# A nanobody against a symmetrical tetraphosphatase

The target was bis(5'-nucleosyl)-tetraphosphatase (symmetrical) from Bacillota: MIDLARIEEALRCRLDDERLRHTRGVVDAAVAMARRWGADPEKARLAALLHDYAKGLPPERLLELGRRFGVIADPAEEAFPDLLHAPVGAELVREEGLARDPEVLAAIRWHTTGTPGMGLLEKVIWLADMIEPGRDFPGVEILRRLAERDLDEALLAGLDHTIAYVLRTGRLLHLGSVRTRNWLLAERRRAGKPWPVPAVSSAW

The starting binder was a nanobody of 114 residues: QVQLVESGGGLVQVGGSLRLSCVVSGSDVVFPDMGWYRQAPGKRREMVADIEYFGLINYAGSVKGRFTISRDNAKKTSYLQMNNVKPEDTGVYYCRLILGTTYWGQGTQVTVSS

The two are predicted to dock like this:
């Protein structure tokens, strides 16, 4: 059984009310998708609860912890330290004993960029963070509909959406998201499945 | 020296609309964590809308469906479109940028009256 009371207390110490609302939305989306696609709903709940554990940390603290944990892997993370909240969050969750399951920790660690070879739980958490009911950005309803039909199609469309946004804004592009996107496309080609229609990204 | 300048605040009637702008100057760097916050008298500053690195947008529950954040990177400007405003939307609105450290604008007052 997940010790939800301990986890909720730790989250209240780290996250403001709006981040907690987001977190609850991710839990709802992740549990529903886990049931739909055959992931463990209890693992999905735990990973979703903890996915933003380090989100409230200031940029200088994320860099300090990222160096200490040895998890800085891309120049984009040094330029945009918020990207470190996923790997730093996973290490803090493990260190503080809030989750021990490697699958849960991986889902936290990779919830922003994904990673090649990511499993079902990781895919569920990645997508739940993007499409949870509180998200309201151009194209999100298309992604929600895709997620009901085909998890990997929705994930690929979501990855393409995030990559296109970064390119349009001229930010350093995190290469991990590109590797994840290309790995997933290659997996679909081996399975004889088409590349999905790119998601619309118009407000950026 | 990085500066954030908000504009577009003022008096608006309940149910009305207002568009806030935030212009960033003093930097050529693209700005990934541009958001909007507000502070009512006697309350803490709270997030209103935020655009994350990958373009994921989060809104405060109290403004979802009524407010829209957007940006124009070429103009280094963030916008907050406020529709169907309510008295509880009254406050000072700040834009925020994270670039090594957190930068705040000086704020623009929004007052919703009946």
């Amino acid at each position: 059984m997940i010790d939800l009371a301990r986890i909720e207390e730790a989250l209240r110490c780290r996250l403001d009310d709006e981040r907690l609302r987001h977190t609850r939305g991710v839990v709802d989306a992740a549990v529903a998708m886990a049931r739909r696609w055959g992931a463990d709903p209890e693992k999905a709940r735990l990973a979703a609860l903890l996915h933003d554990y380090a989100k409230g940390l200031p940029p200088e603290r994320l860099l300090e912890l990222g160096r200490r944990f040895g998890v800085i892997a891309d120049p984009a993370e040094e330029a945009f330290p918020d990207l470190l909240h996923a790997p730093v969050g996973a290490e803090l969750v493990r260190e503080e004993g809030l989750a021990r399951d490697p699958e849960v920790l991986a889902a936290i660690r990779w919830h922003t960029t994904g990673t090649p070879g990511m499993g079902l739980l990781e895919k569920v958490i990645w997508l739940a963070d993007m499409i949870e009911p509180g998200r309201d950005f151009p194209g999100v309803e298309i992604l929600r509909r895709l997620a009901e039909r085909d998890l990997d199609e929705a994930l690929l469309a979501g990855l393409d959406h995030t990559i296109a946004y970064v390119l349009r804004t001229g930010r350093l592009l995190h290469l991990g998201s590109v590797r994840t996107r290309n790995w997933l496309l290659a997996e679909r080609r081996r399975a004889g499945k088409p590349w999905p229609v790119p998601a619309v990204s118009s407000a950026w | 020296q990085v500066q954030l300048v908000e504009s577009g605040g003022g008096l608006v009637q309940v149910g009305g609309s207002l568009r806030l702008s935030c212009v960033v100057s003093g930097s050529d760097v693209v700005f990934p964590d541009m958001g909007w916050y507000r502070q009512a008298p006697g309350k803490r500053r709270e997030m209103v809308a935020d655009i994350e690195y990958f373009g994921l947008i989060n809104y405060a529950g109290s403004v979802k469906g009524r407010f829209t954040i957007s940006r124009d990177n070429a103009k280094k400007t963030s916008y907050l479109q406020m529709n169907n405003v309510k008295p509880e939307d009254t406050g000072v609105y700040y834009c925020r940028l994270i670039l090594g450290t957190t930068y705040w604008g000086q704020g623009t007052q929004v007052t919703v009256s009946s």

Numbering runs sequentially along each chain, following no antibody scheme. None of these binders was made or assayed, and all structures and binding effects are predictions.

The starting interface centred on the binder's CDR2. Its Y53 and F54 lay against a largely nonpolar target surface around L83 and V166, its L56 met the target's M130, R135 and F137, and its E52 formed salt bridges with the target's R19, K55 and R135. CDR1 ran alongside the target's R171. Each mutant was built from the best design so far, the incumbent, and compared with it.

## The CDR1 edge and the CDR2 core

Changing P to L at position 32 was predicted to weaken binding. The proline had rested on the target's F80 while its backbone hydrogen-bonded to the target's R171. The mutant could not be placed reliably, so the leucine's contacts were unknown, though the rigid proline ring may have helped shape CDR1. Proline stayed.

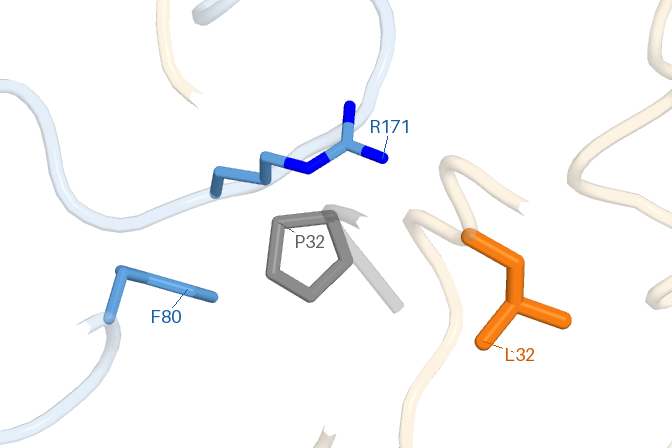
P to L at position 32, laid onto the earlier pose, with the old side chain gray, the new one orange and the target's F80 and R171 blue. The close-ups each come from a single predicted structure, whose polar contacts are dashed; the text follows the consensus of the predictions, so the two can differ.

The binder bearing I to M at position 57 and Y to F at position 59 was predicted to stick better than the incumbent. Methionine lay against the target's F137, as isoleucine had, and phenylalanine kept tyrosine's contact with the target's D136. These unchanged partners neither explained the gain nor singled out either mutation. Both were carried forward.

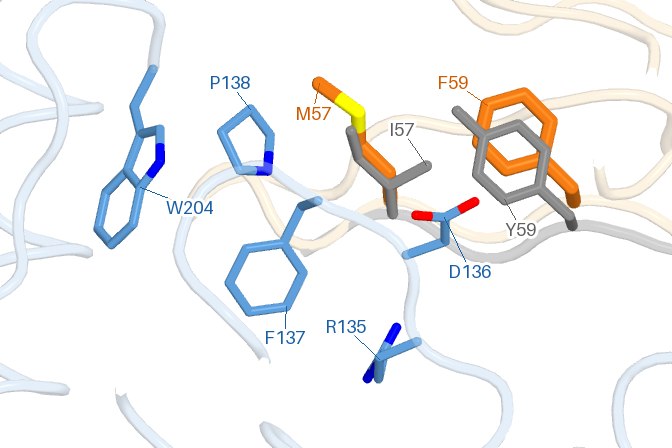
I to M at position 57 and Y to F at position 59, beside the target's D136 and F137.

For L to R at position 56 with M to N at position 57, the forecast was a large impairment. Leucine had nestled among the target's M130, R135 and F137, with methionine also covering F137, and the mutant had no dependable placement. A positive charge beside the target's R135 or the loss of nonpolar cover could have been responsible. Neither mutation was kept.

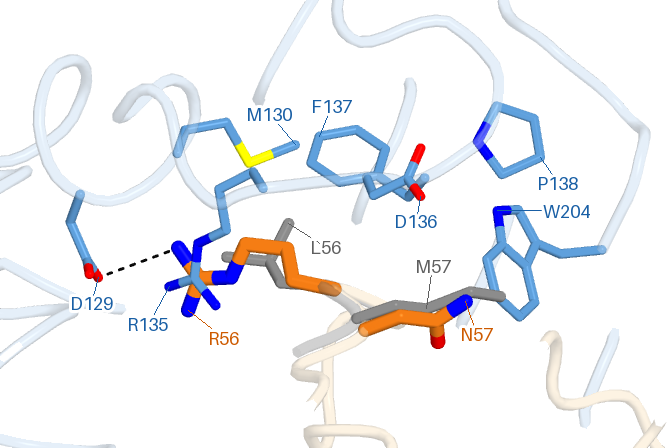
L to R at position 56 and M to N at position 57, near the target's M130, R135 and F137.

With E to V at position 52 in place, the binder was expected to bind far worse. In the incumbent, glutamate had paired with the target's K55 and R135, despite lying near the target's acidic D129. No trustworthy pose emerged for the mutant, but valine cannot form salt bridges, which suggested that those attractions had outweighed the repulsion. Glutamate was retained.

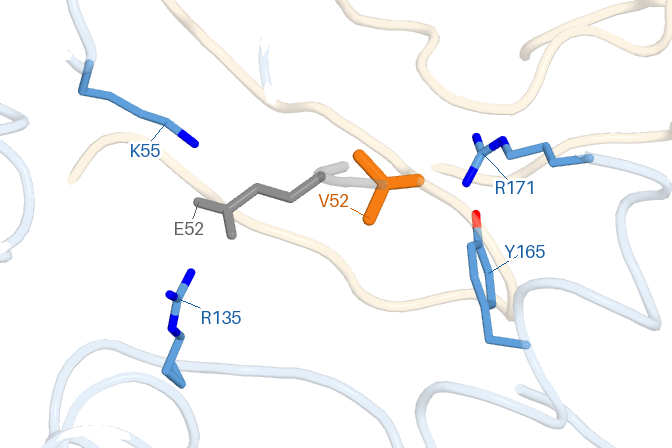
E to V at position 52, laid onto the earlier pose, with the target's K55 and R135.

## CDR2 and the target loop from E132 to F137

Following N to D at position 58, the target was predicted to be bound about as well as by the incumbent. Asparagine had hydrogen-bonded to the target's R135. Aspartate instead formed a salt bridge with the target's R21 but approached its negatively charged E132, and the binder's D33 lost a hydrogen bond to the target's Y165. Gains and costs apparently cancelled, and the incumbent stood.

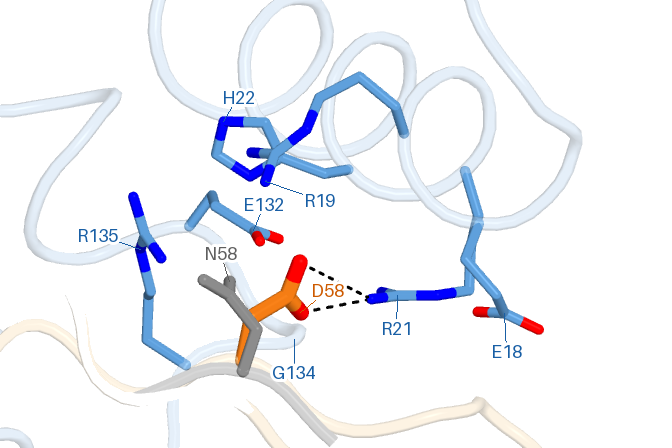
N to D at position 58, among the target's R21, E132 and R135.

Carrying M to V at position 57, the binder was improved in predicted binding. Valine kept the contact with the target's F137, added one with W204, and made a backbone-to-backbone hydrogen bond with D136. Nearby, the binder's G55 backbone bonded to the target's W204, and the binder's N58 to the target's E132 and G134 backbone. A short, beta-branched side chain favors an extended backbone and may have aligned this whole stretch. The mutant became the incumbent.

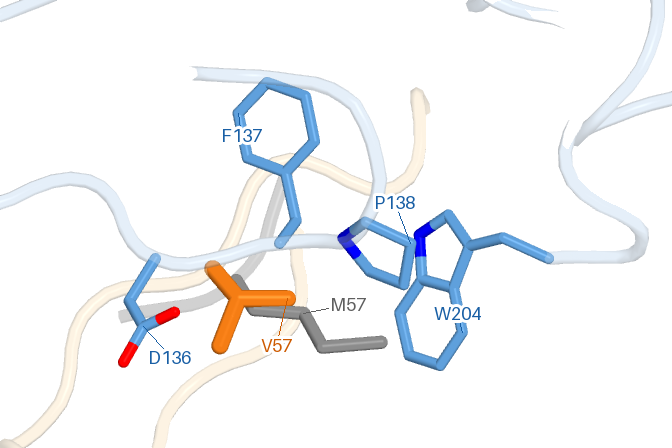
M to V at position 57, with the target's D136, F137 and W204.

Changing F to Y at position 54 together with F to Y at position 59 was predicted to weaken binding greatly. At 54, the ring kept the target's T162 and V166 and met L83, but left T112, T113 and S177. At 59, it still lay on the target's D136. The binder's G55 and V57 both lost the target's W204. An added hydroxyl may have fitted poorly at either site, and the pair was discarded without separating their effects.

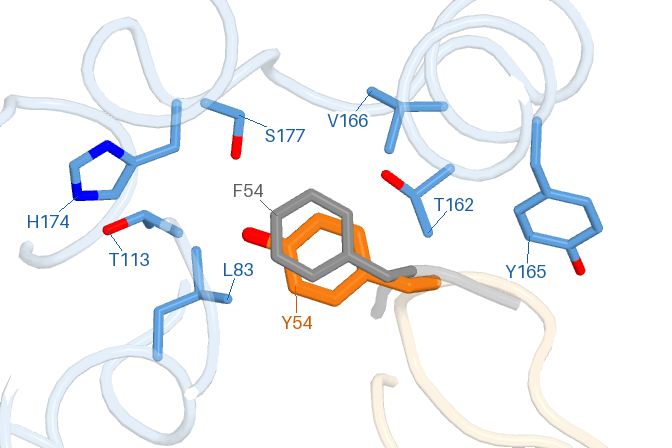
F to Y at position 54, among the target's L83, T113, T162, V166 and S177.

The binder bearing N to D at position 58, now alongside valine 57, was predicted to stick worse than the incumbent. Here asparagine had hydrogen-bonded to the target's E132, R135 and G134 backbone. Aspartate, whose charged side chain cannot donate hydrogen bonds, lost these and faced the like charge of E132, while the binder's G55 and R71 lost bonds to the target's W204. A once-neutral mutation had probably become costly because asparagine now did more and no salt bridge compensated. It was rejected.

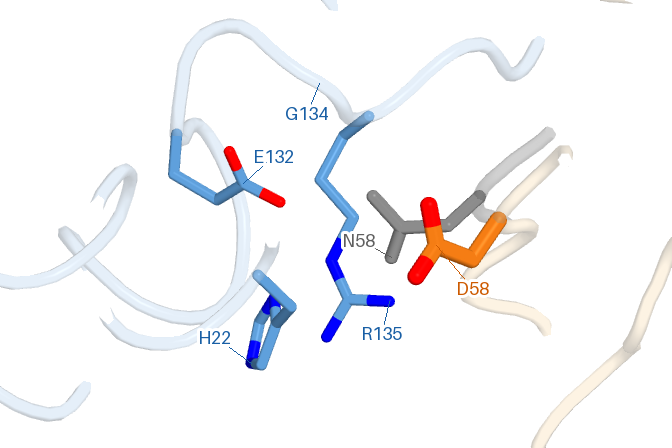
N to D at position 58, beside the target's E132, G134 and R135.

For F to Y at position 59 alone, the computed result was a large impairment. Either ring rested on the target's D136, and tyrosine even added a backbone hydrogen bond to the target's R21. However, the binder's F54 lost the target's T113, and the binder's G55 its bond to the target's W204. The hydroxyl alone thus sufficed to do harm, although the local contacts did not show why. Phenylalanine stayed.

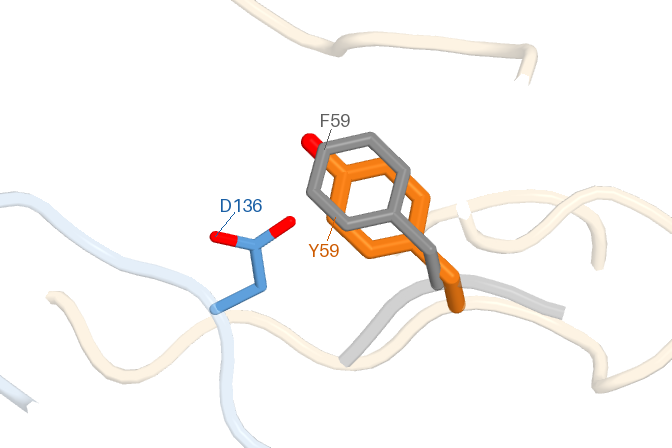
F to Y at position 59, against the target's D136.

## CDR3 and the neighbouring loops

With N to D at position 58 and G to I at position 100 in place, the binder was expected to bind far worse. The pose shifted, taking residue 58 from its hydrogen-bond partners to the vicinity of the target's acidic D16. Glycine 100 had grazed the target's P59, A79 and P81, whereas isoleucine brushed its R168, T169 and G170. The binder's M47 also lost the target's E18, and the binder's D50 its salt bridge to the target's R19. Since aspartate alone had cost less, isoleucine probably added to the damage. Both were dropped.

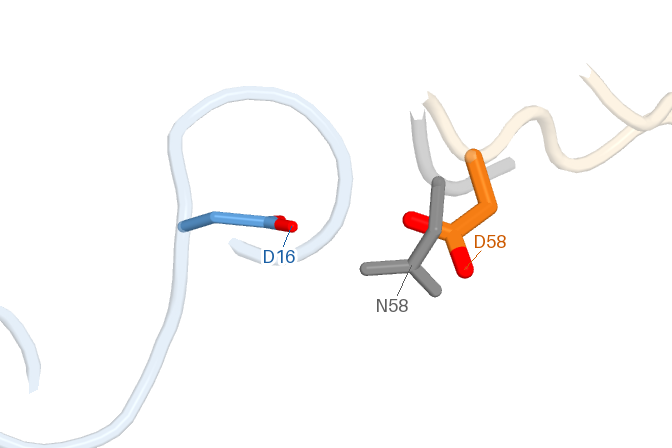
N to D at position 58, near the target's D16, with the old binder laid onto the new pose.

Following L to N at position 99, the target was predicted to be held less well. Leucine had leaned on the target's F80, while the polar asparagine only skimmed that ring and the adjacent A79. CDR2 also lost contacts with the target's W204 and G134. The aromatic surface seemed to prefer a nonpolar partner, and leucine remained.

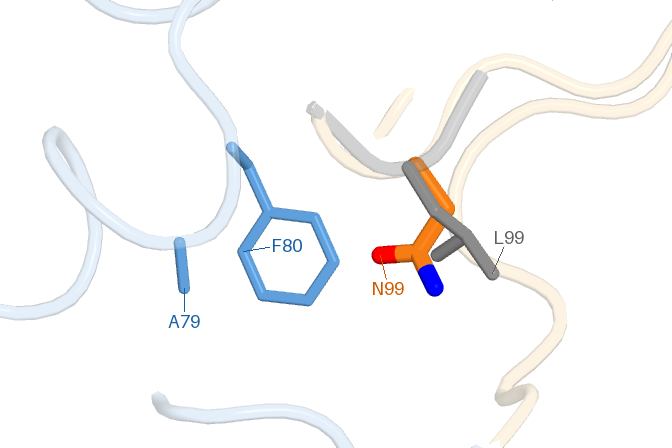
L to N at position 99, beside the target's A79 and F80.

Carrying P to G at position 32, the binder was impaired in modelled binding. In this incumbent, proline only grazed the target's R171. Glycine and the binder's F31 both gained backbone hydrogen bonds to that arginine, but the binder's Y53 lost its bond to the target's H174 backbone, and the binder's F54 left the target's T113 and S177. A more flexible CDR1 may have gained contacts at the expense of the CDR2 aromatics. Proline was kept.

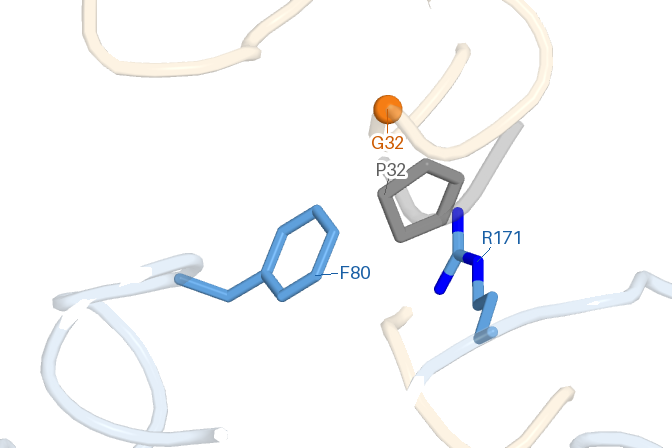
P to G at position 32, with the target's F80 and R171.

Combining F to Y at position 59 with L to N at position 99 was predicted to weaken binding greatly. Residue 59 stayed on the target's D136, but residue 99 kept only a glancing contact with the target's F80, and the binder's D50, F54 and G55 lost the target's R19, T113 and W204, respectively. Each mutation had been unfavorable alone, and the combination was also set aside.

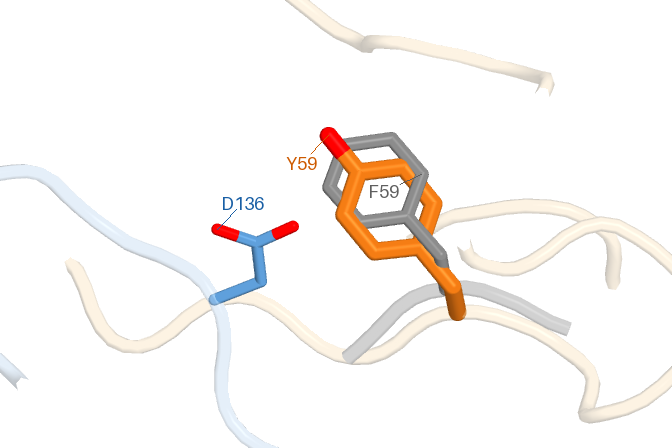
F to Y at position 59, next to the target's D136.

## The rim near the target's P59, F80 and R171

The binder bearing T to Y at position 101 was predicted to stick worse than the incumbent. Tyrosine, like threonine, scarcely reached the target's P59, so its bulk bought no packing. The binder's R71 traded a hydrogen bond to the target's W204 for one to its Y165, and the binder's G55 also let go of W204. How the mutation caused this was unclear. Threonine stayed.

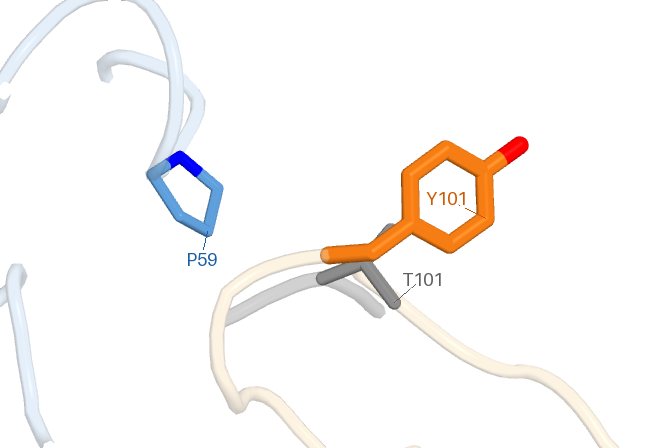
T to Y at position 101, near the target's P59.

For L to M at position 99, the prediction was essentially no change. Methionine covered the target's F80 as leucine had. Set beside the asparagine result, this suggested that nonpolar character mattered more here than exact shape. The incumbent kept its leucine.

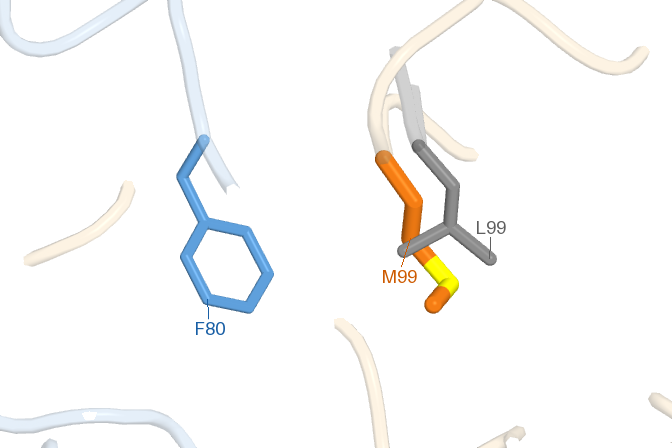
L to M at position 99, against the target's F80.

With G to D at position 100 in place, the binder was expected to bind better. Glycine had lightly touched the target's P59, A79 and P81, and aspartate made similarly faint contact with its P59 and E60. The contacts did not explain the gain, though a charged side chain might suit a partly exposed rim. This mutant became the incumbent.

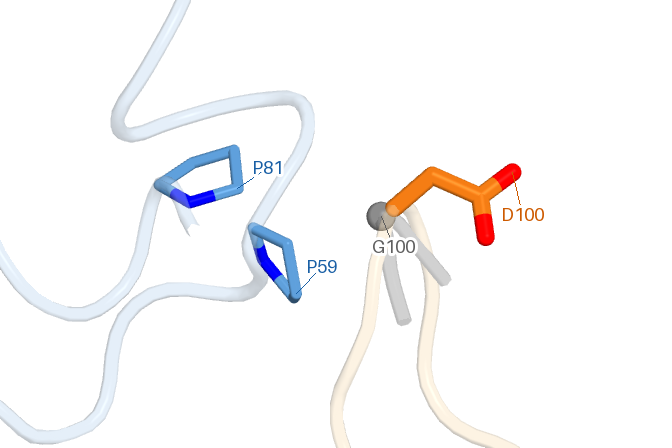
G to D at position 100, near the target's P59 and P81.

Following D to Q at position 33, the target was predicted to be bound more weakly. Aspartate had formed a salt bridge with the target's R171, whereas neutral glutamine merely brushed its K55, D82 and R171. The binder's P32 gained a backbone bond to that arginine, but the binder's Y53 lost its bond to the target's H174. The missing charge pair was the likeliest cause, and aspartate was retained.

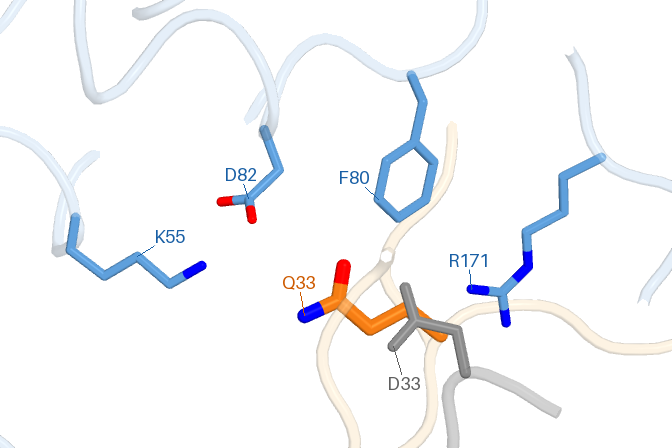
D to Q at position 33, among the target's K55, D82 and R171.

Carrying T to S at position 102, the binder was impaired in predicted binding. Threonine had just reached the target's P59, while serine made no consistent contact, and the bond from the binder's G55 to the target's W204 disappeared. So marginal a contact explained little, although threonine's branching may have steadied CDR3. The mutation was not adopted.

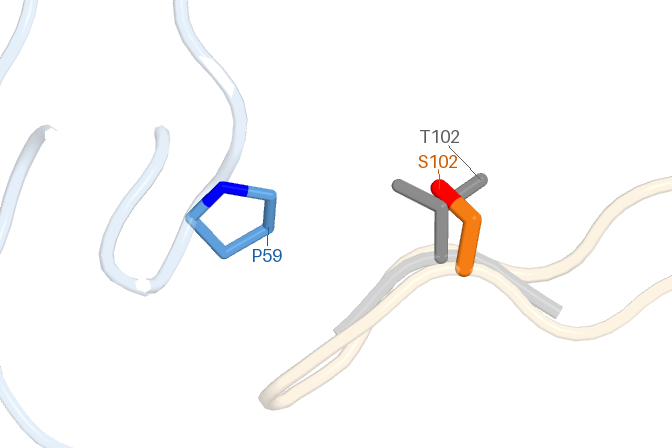
T to S at position 102, near the target's P59.

## The assembled interface

The best design carried I to V at position 57, Y to F at position 59 and G to D at position 100: QVQLVESGGGLVQVGGSLRLSCVVSGSDVVFPDMGWYRQAPGKRREMVADIEYFGLVNFAGSVKGRFTISRDNAKKTSYLQMNNVKPEDTGVYYCRLILDTTYWGQGTQVTVSS

It was predicted to bind far better than the starting nanobody, and its interface was modelled with confidence.

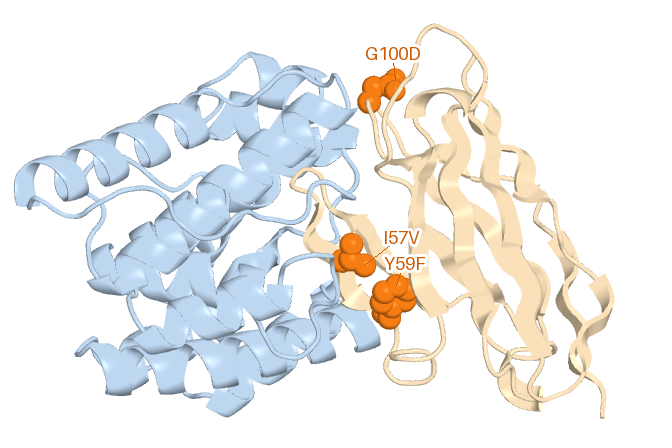
The final complex, with the target pale blue, the binder pale orange and the side chains that differ from the start as orange spheres.

The predictions favored an interface carried by CDR2. They called for an acid at position 52 facing the target's basic residues, compact valine at 57 against the target's F137 and W204, a hydrogen-bonding amide at 58, and phenylalanine rather than tyrosine at 59. The binder's Y53, F54 and L56 supplied broad nonpolar packing, although none was mutated alone. Around this core, the preferred residues were proline at 32, aspartate at 33 opposite the target's R171, leucine or methionine at 99 on the target's F80, aspartate at 100, and threonines at 101 and 102.

The predictions disfavored removing the charge at 33 or 52, placing an acid at 58 once valine occupied 57, adding a hydroxyl at 59, and putting a small polar residue at 99. Many mutants predicted to be weaker also lost the bond from the binder's G55 to the target's W204, or from the binder's Y53 to the target's H174, so the favored designs were those that left CDR2 fully seated.